Engineer: The target is a NADAR domain-containing protein from a viral metagenome.

Target sequence: MSADKVYFHSRSKDAPPGEGVHEFAKDEKAYEELKKIKDWRKVLSNFHFCPFTYKGFTYNTIEHVYQSQRLGLVCSEKAYLFTLESGDEIGKGDARVARKNRNMIKLEKKMLAKWEEIVDDVQYEAALSKYNACPEALKILRATGEAELWHLVSRSKTHLRFTHLERLRTLLNGD

Starting minibinder: SKALLKLQKMYKKMREPFNEALASALKKLKSASSSGGEEKEKLKKQFDELYKEMREFSEEYQKAKKKLEKQ

A model of the two together, with the target as the first chain:
């Protein structure tokens, strides 16, 4: 028996749940709340614009936190530029601006290995902050029910399962 | 609860001086790009300490907030 699958990314087209590319919904009536929300798939993306506080600073998107914490392994002042508090165009921008600035410092192999050790926790904690700060996003996350939450990496055709979002959904429903 | 709202208001007020200090420290660090390595290194250490302190302050706030939410 196949599990229901929802696929999302920052440019997802607005289609009924289960009718997106690679999706599956055994009973589409399970997702009636999602059908009422325009572009709900984009809200699940790390690129979704909704300011939230993470570890003392305000970030416009999860992508900002991701790149900030990665650079922060080697340079705090560059990490700070990704916050709203810095006043920098990076922090004030959207996720595309954040991503375009990801390589302002090259991380050596040691730091890349450290990043790989912590990145899942960083993403989980950033998502926790986003969904607690953004009511419409929380509504959408809950409305995905028990479906697997998948992201399609646009350049590589890689399917990434966002199990951290599935865990977060479970935690927030248990509150 | 009144205690929770009071904590949140206090946290917001205390964040502003931290942010101003960080912005000032960053400005000084950027200006020191023409200075010798010792001065730039000192300013970077000062920025790092402020950045760390803000993150620790936020962590303490979150712990206090959770304790009040359980009452």

Analyst: Every structure and binding effect here is computed rather than measured, so even the plausible ones remain predictions.

Engineer: The first step puts glutamine in place of Leu26 and arginine in place of Tyr51 in the binder. What happens?

Analyst: The design ranks far lower, so the starting sequence remains the baseline. Leu26, on the binder's first helix, rests against the target's Tyr80, while Tyr51, on the second, meets the target's Phe57, Ser76 and Tyr80. The variant cannot be placed on the target reliably. Polar side chains probably suit this aromatic surface poorly, but neither change can be blamed alone.

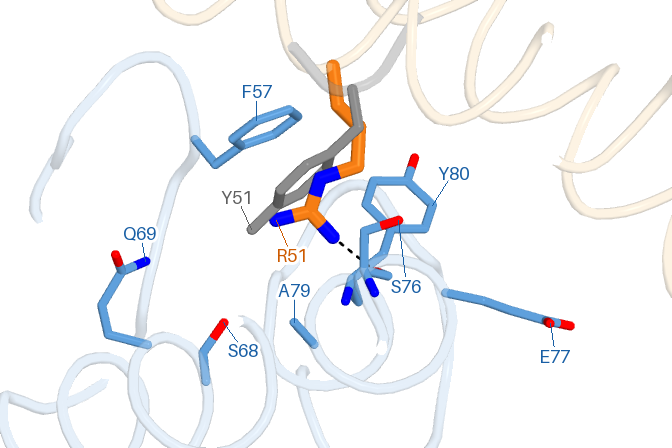
Arginine in place of Tyr51 near the target's Phe57, Ser76 and Tyr80, with the old side chain gray, the new one orange and target residues blue. Only one of the repeated predictions is pictured each time, with dashes for its possible hydrogen bonds; only those that persist from model to model count as bonds in the text.

Engineer: What about lysine in place of the binder's Arg55?

Analyst: That is a large predicted loss, and the baseline stands. Arg55, on the second helix, hydrogen-bonds to the target's Gln69 and lies against the target's Lys55 despite their like charges. The lysine gives up those contacts and leans on the target's Phe57. Since the charge is unchanged, arginine's reach and hydrogen-bonding head are probably what matter.

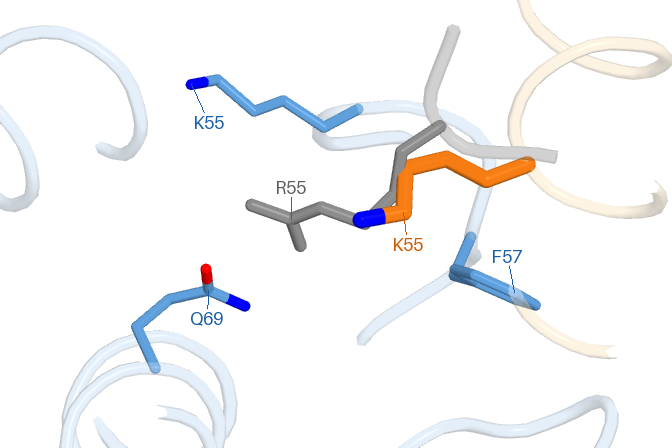
Lysine in place of Arg55, with the target's Lys55, Phe57 and Gln69.

Engineer: And phenylalanine in place of the binder's Leu26?

Analyst: It is predicted to bind more tightly and becomes the baseline. Where leucine meets only the target's Tyr80, the ring also covers Glu77 and Leu81 on the same target helix. The broader nonpolar face plausibly buries more surface. Elsewhere, the binder's Glu59 gains a salt bridge to the target's Lys55, which may contribute.

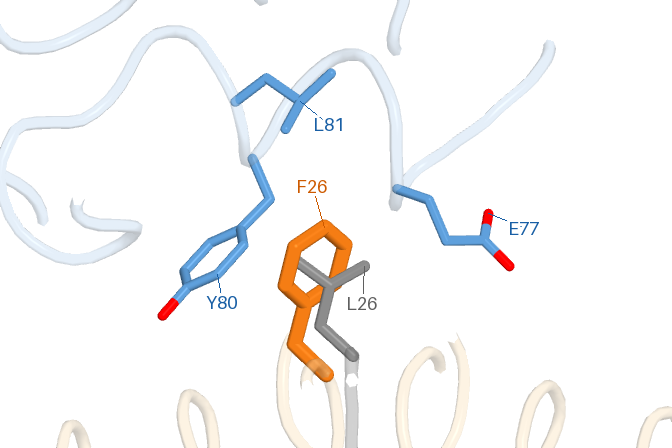
Phenylalanine in place of Leu26, with the target's Glu77, Tyr80 and Leu81.

Engineer: How does lysine in place of the binder's Tyr11 fare?

Analyst: It ranks lower, so tyrosine stays. Tyr11, on the first helix, only grazes Gly56 in a target loop, and lysine makes no lasting contact. So faint a touch does not readily explain the loss.

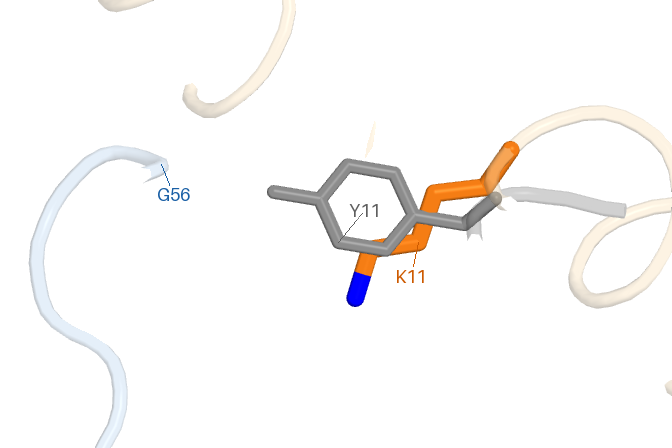
Lysine in place of Tyr11, near the target's Gly56.

Engineer: What does leucine in place of the binder's Asn19 do?

Analyst: It is expected to enhance affinity, and it joins the baseline. Asn19, on the first helix, lies against the target's Glu85. Leucine keeps that contact and also reaches the target's Phe57, on a strand. A nonpolar side chain probably suits that ring better than an amide, which is costly to strip of water.

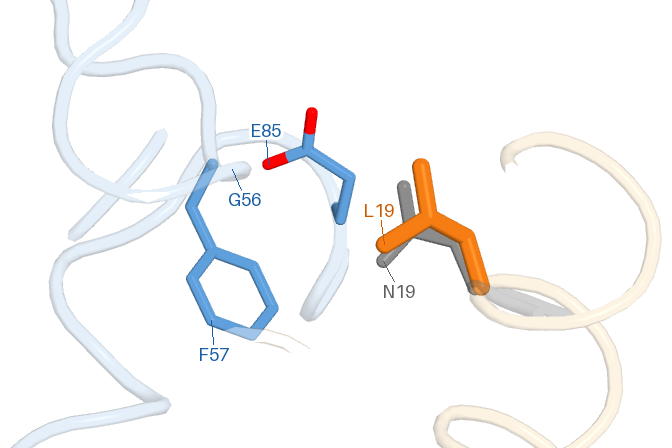
Leucine in place of Asn19, with the target's Gly56, Phe57 and Glu85.

Engineer: Suppose the binder takes valine in place of Phe47 and histidine in place of Tyr51.

Analyst: Predicted affinity is far lower, and neither change is kept. On the second helix, Phe47 covers the target's Ser76, Glu77 and Tyr80, beside Tyr51 and its contacts with Phe57, Ser76 and Tyr80. With both replaced, no dependable bound arrangement emerges. Shrinking both side chains likely hollows out the interface, though their separate effects are unknown.

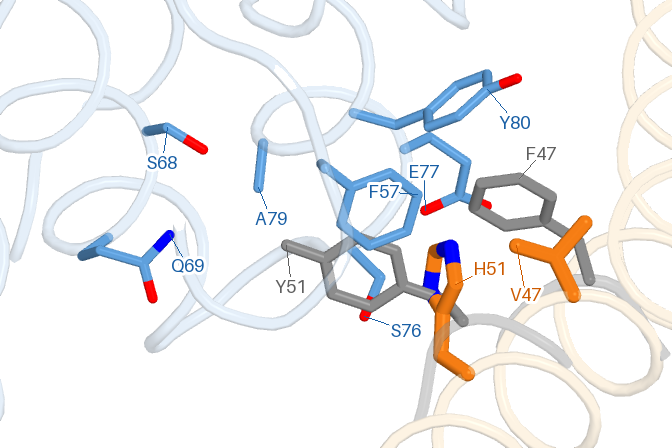
Histidine in place of Tyr51 and valine in place of Phe47, laid onto the earlier design's pose near the target's Phe57, Ser76, Glu77 and Tyr80.

Engineer: What about arginine in place of the binder's Phe26?

Analyst: The result is a predicted loss, so phenylalanine remains. Arginine still meets the target's Tyr80 and forms a salt bridge with Asp88, but it leaves Glu77 and Leu81. The binder's Leu19 also loses the target's Phe57, and its Lys44 loses a salt bridge to Glu77. The new charge pair apparently cannot repay all that.

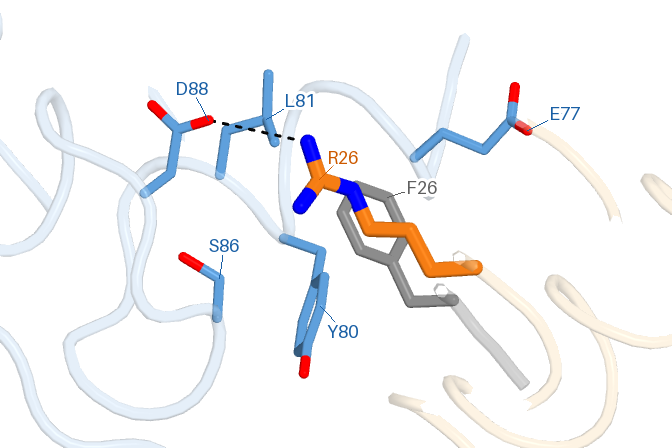
Arginine in place of Phe26, with the target's Glu77, Tyr80, Leu81 and Asp88.

Engineer: How about alanine in place of Pro17 and isoleucine in place of Leu22, both on the binder's first helix?

Analyst: This step ranks higher, and both changes enter the baseline. Position 17 has no stable target contact before or after, and isoleucine meets the target's Phe57 and Tyr80 just as leucine does, so the contacts leave the gain unexplained. Removing a proline may steady the helix, or isoleucine may fit more snugly, but the two cannot be separated.

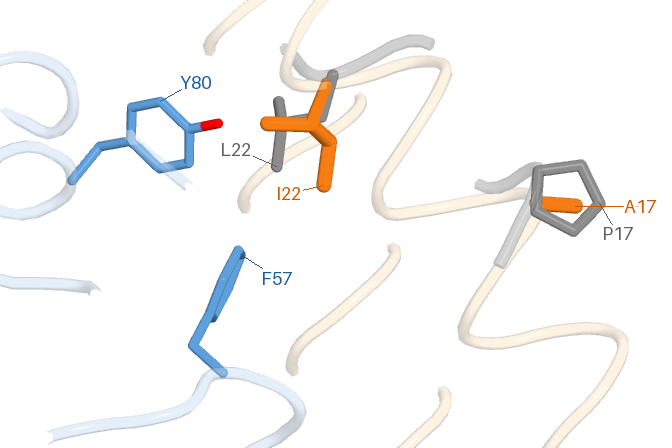
Isoleucine in place of Leu22 and alanine in place of Pro17, with the target's Phe57 and Tyr80.

Engineer: And leucine in place of the binder's own Phe57?

Analyst: Predicted affinity is about the same, and the baseline is unchanged. Neither side chain at this second-helix position keeps in contact with the target, which fits the indifference.

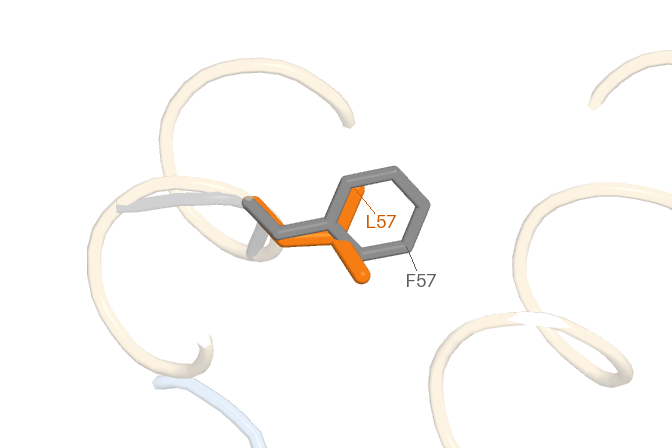
Leucine in place of the binder's Phe57, with no target residue near enough to draw.

Engineer: What follows from asparagine in place of both Lys44 and Asp48 in the binder?

Analyst: The design ranks about level, and the pair is not adopted. On the second helix, Lys44 lies along the target's Glu77 and forms a salt bridge with it, while Asp48 sits near that same negative charge. Asn44 only brushes Glu77, and Asn48 only brushes the target's Ser76. Losing an attraction and a repulsion together may cancel out, or both may matter little.

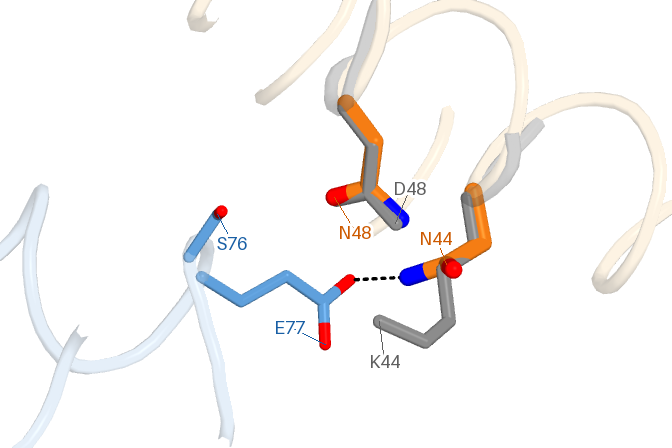
Asparagine in place of Asp48 and Lys44, with the target's Ser76 and Glu77.

Engineer: And arginine in place of the binder's Lys44?

Analyst: There is no clear predicted change, so lysine stays. Arginine keeps the salt bridge to the target's Glu77 but lies less closely along it, and the binder's Asp48 is no longer near that glutamate. Either positive side chain seems to serve.

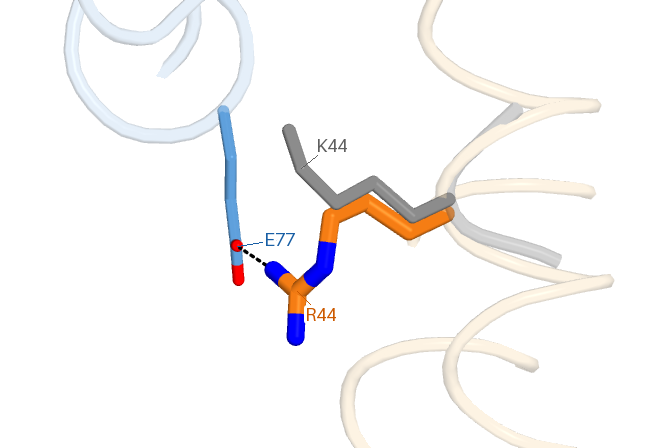
Arginine in place of Lys44, with the target's Glu77.

Engineer: What does phenylalanine in place of the binder's Ile22 bring?

Analyst: It is expected to reduce affinity, and isoleucine is retained. The ring still meets the target's Phe57 and Tyr80, but the binder's Phe26 loses the target's Glu77 and its Tyr51 loses Tyr80. Although the binder's Asp48 gains a hydrogen bond to the target's Ser76, the extra bulk seems to displace useful neighbours.

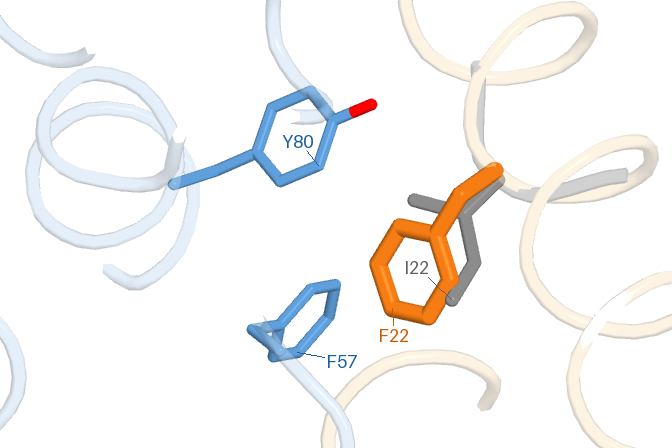
Phenylalanine in place of Ile22, with the target's Phe57 and Tyr80.

Engineer: How does leucine in place of the binder's Tyr11 compare?

Analyst: It is predicted to bind more weakly, so the baseline holds. Like lysine, leucine loses the light touch on the target's Gly56. With both a charged and a nonpolar replacement ranking lower, something about tyrosine itself may matter, though the contacts do not show what.

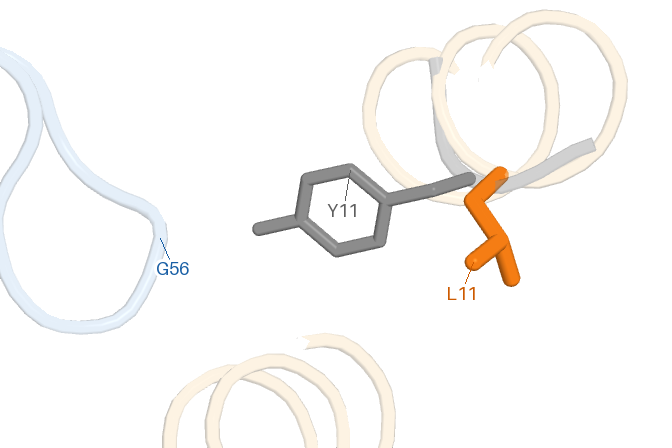
Leucine in place of Tyr11, near the target's Gly56.

Engineer: What about tyrosine in place of Arg15 and histidine in place of Leu29, on the binder's first helix?

Analyst: Together they rank lower and are dropped. Arg15 hydrogen-bonds to the target's Gly56 backbone and Thr58, and forms a salt bridge with Glu85. Tyrosine keeps the Gly56 bond and rests against that residue, but loses Thr58 and offers Glu85 only a neutral hydrogen bond. His29 touches the target's Glu77, as leucine does, and adds a hydrogen bond, while the binder's Lys44 and Asp48 lose their proximity to it. The lost salt bridges from positions 15 and 44 may be the cost, but neither change is isolated.

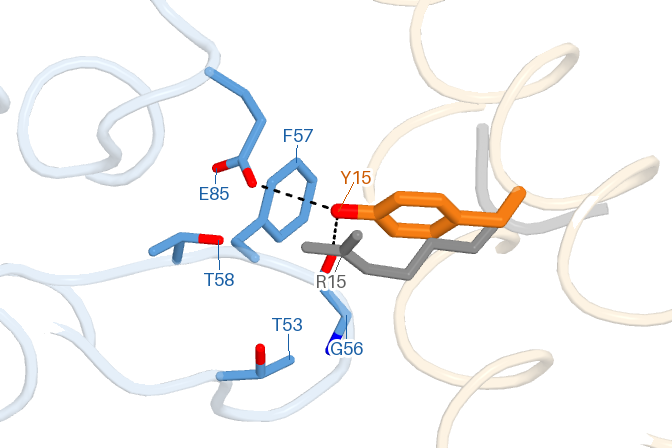
Tyrosine in place of Arg15, with the target's Gly56, Thr58 and Glu85.

Engineer: And phenylalanine in place of both Leu19 and Ile22 in the binder?

Analyst: Predicted affinity is lower, leaving the baseline as it is. Phe19 keeps leucine's contacts with the target's Phe57 and Glu85, and Phe22 still meets Phe57 and Tyr80. As with Phe22 alone, the binder's Tyr51 loses the target's Tyr80 while its Asp48 bonds to Ser76. Crowding at position 22 could therefore account for the loss, and Phe19's own effect is unclear.

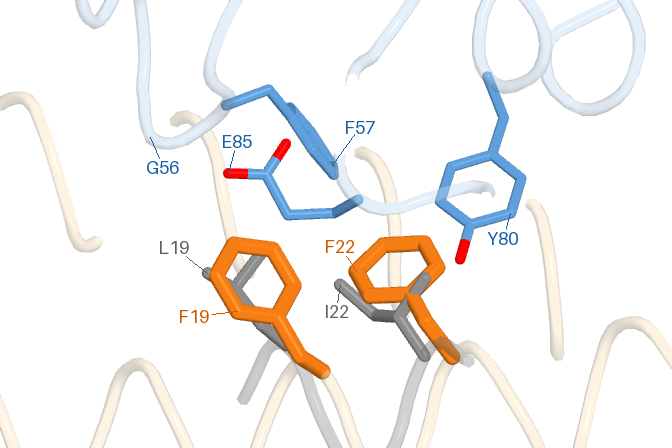
Phenylalanine in place of Leu19 and Ile22, with the target's Phe57, Tyr80 and Glu85.

Engineer: Which design is best overall?

Analyst: The one carrying Ala17, Leu19, Ile22 and Phe26, which ranks far higher than the start and has a confidently predicted interface.

Final sequence: SKALLKLQKMYKKMREAFLEAIASAFKKLKSASSSGGEEKEKLKKQFDELYKEMREFSEEYQKAKKKLEKQ

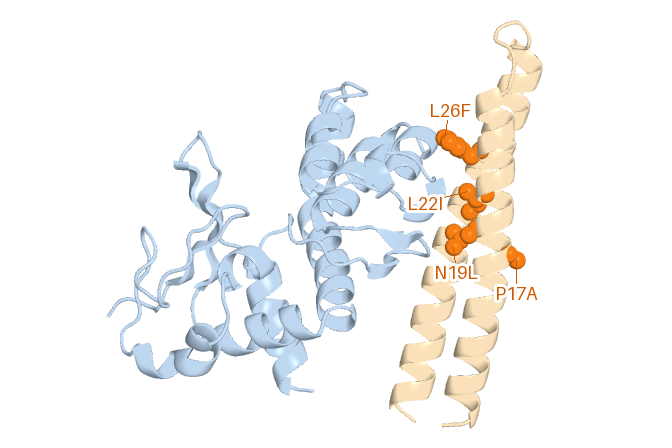
The final complex, with the target pale blue, the binder pale orange and side chains that differ from the start as orange spheres.

Engineer: So what does this target want from a binder?

Analyst: The predictions favor a fitted nonpolar surface over the target's Phe57 and Tyr80. In the binder, that means leucine at 19, an aliphatic side chain such as isoleucine at 22 and phenylalanine at 26, with the rings of Phe47 and Tyr51 preserved.

Around that core, they favor the binder's Arg55 reaching the target's Gln69, and probably its Arg15 engaging Gly56, Thr58 and Glu85. Tyr11 is worth keeping, and Ala17 may help, while binder positions 44, 48 and 57 tolerate the changes tried. They disfavor a ring at 22, arginine at 26, lysine at 55, and making several core side chains smaller or more polar at once.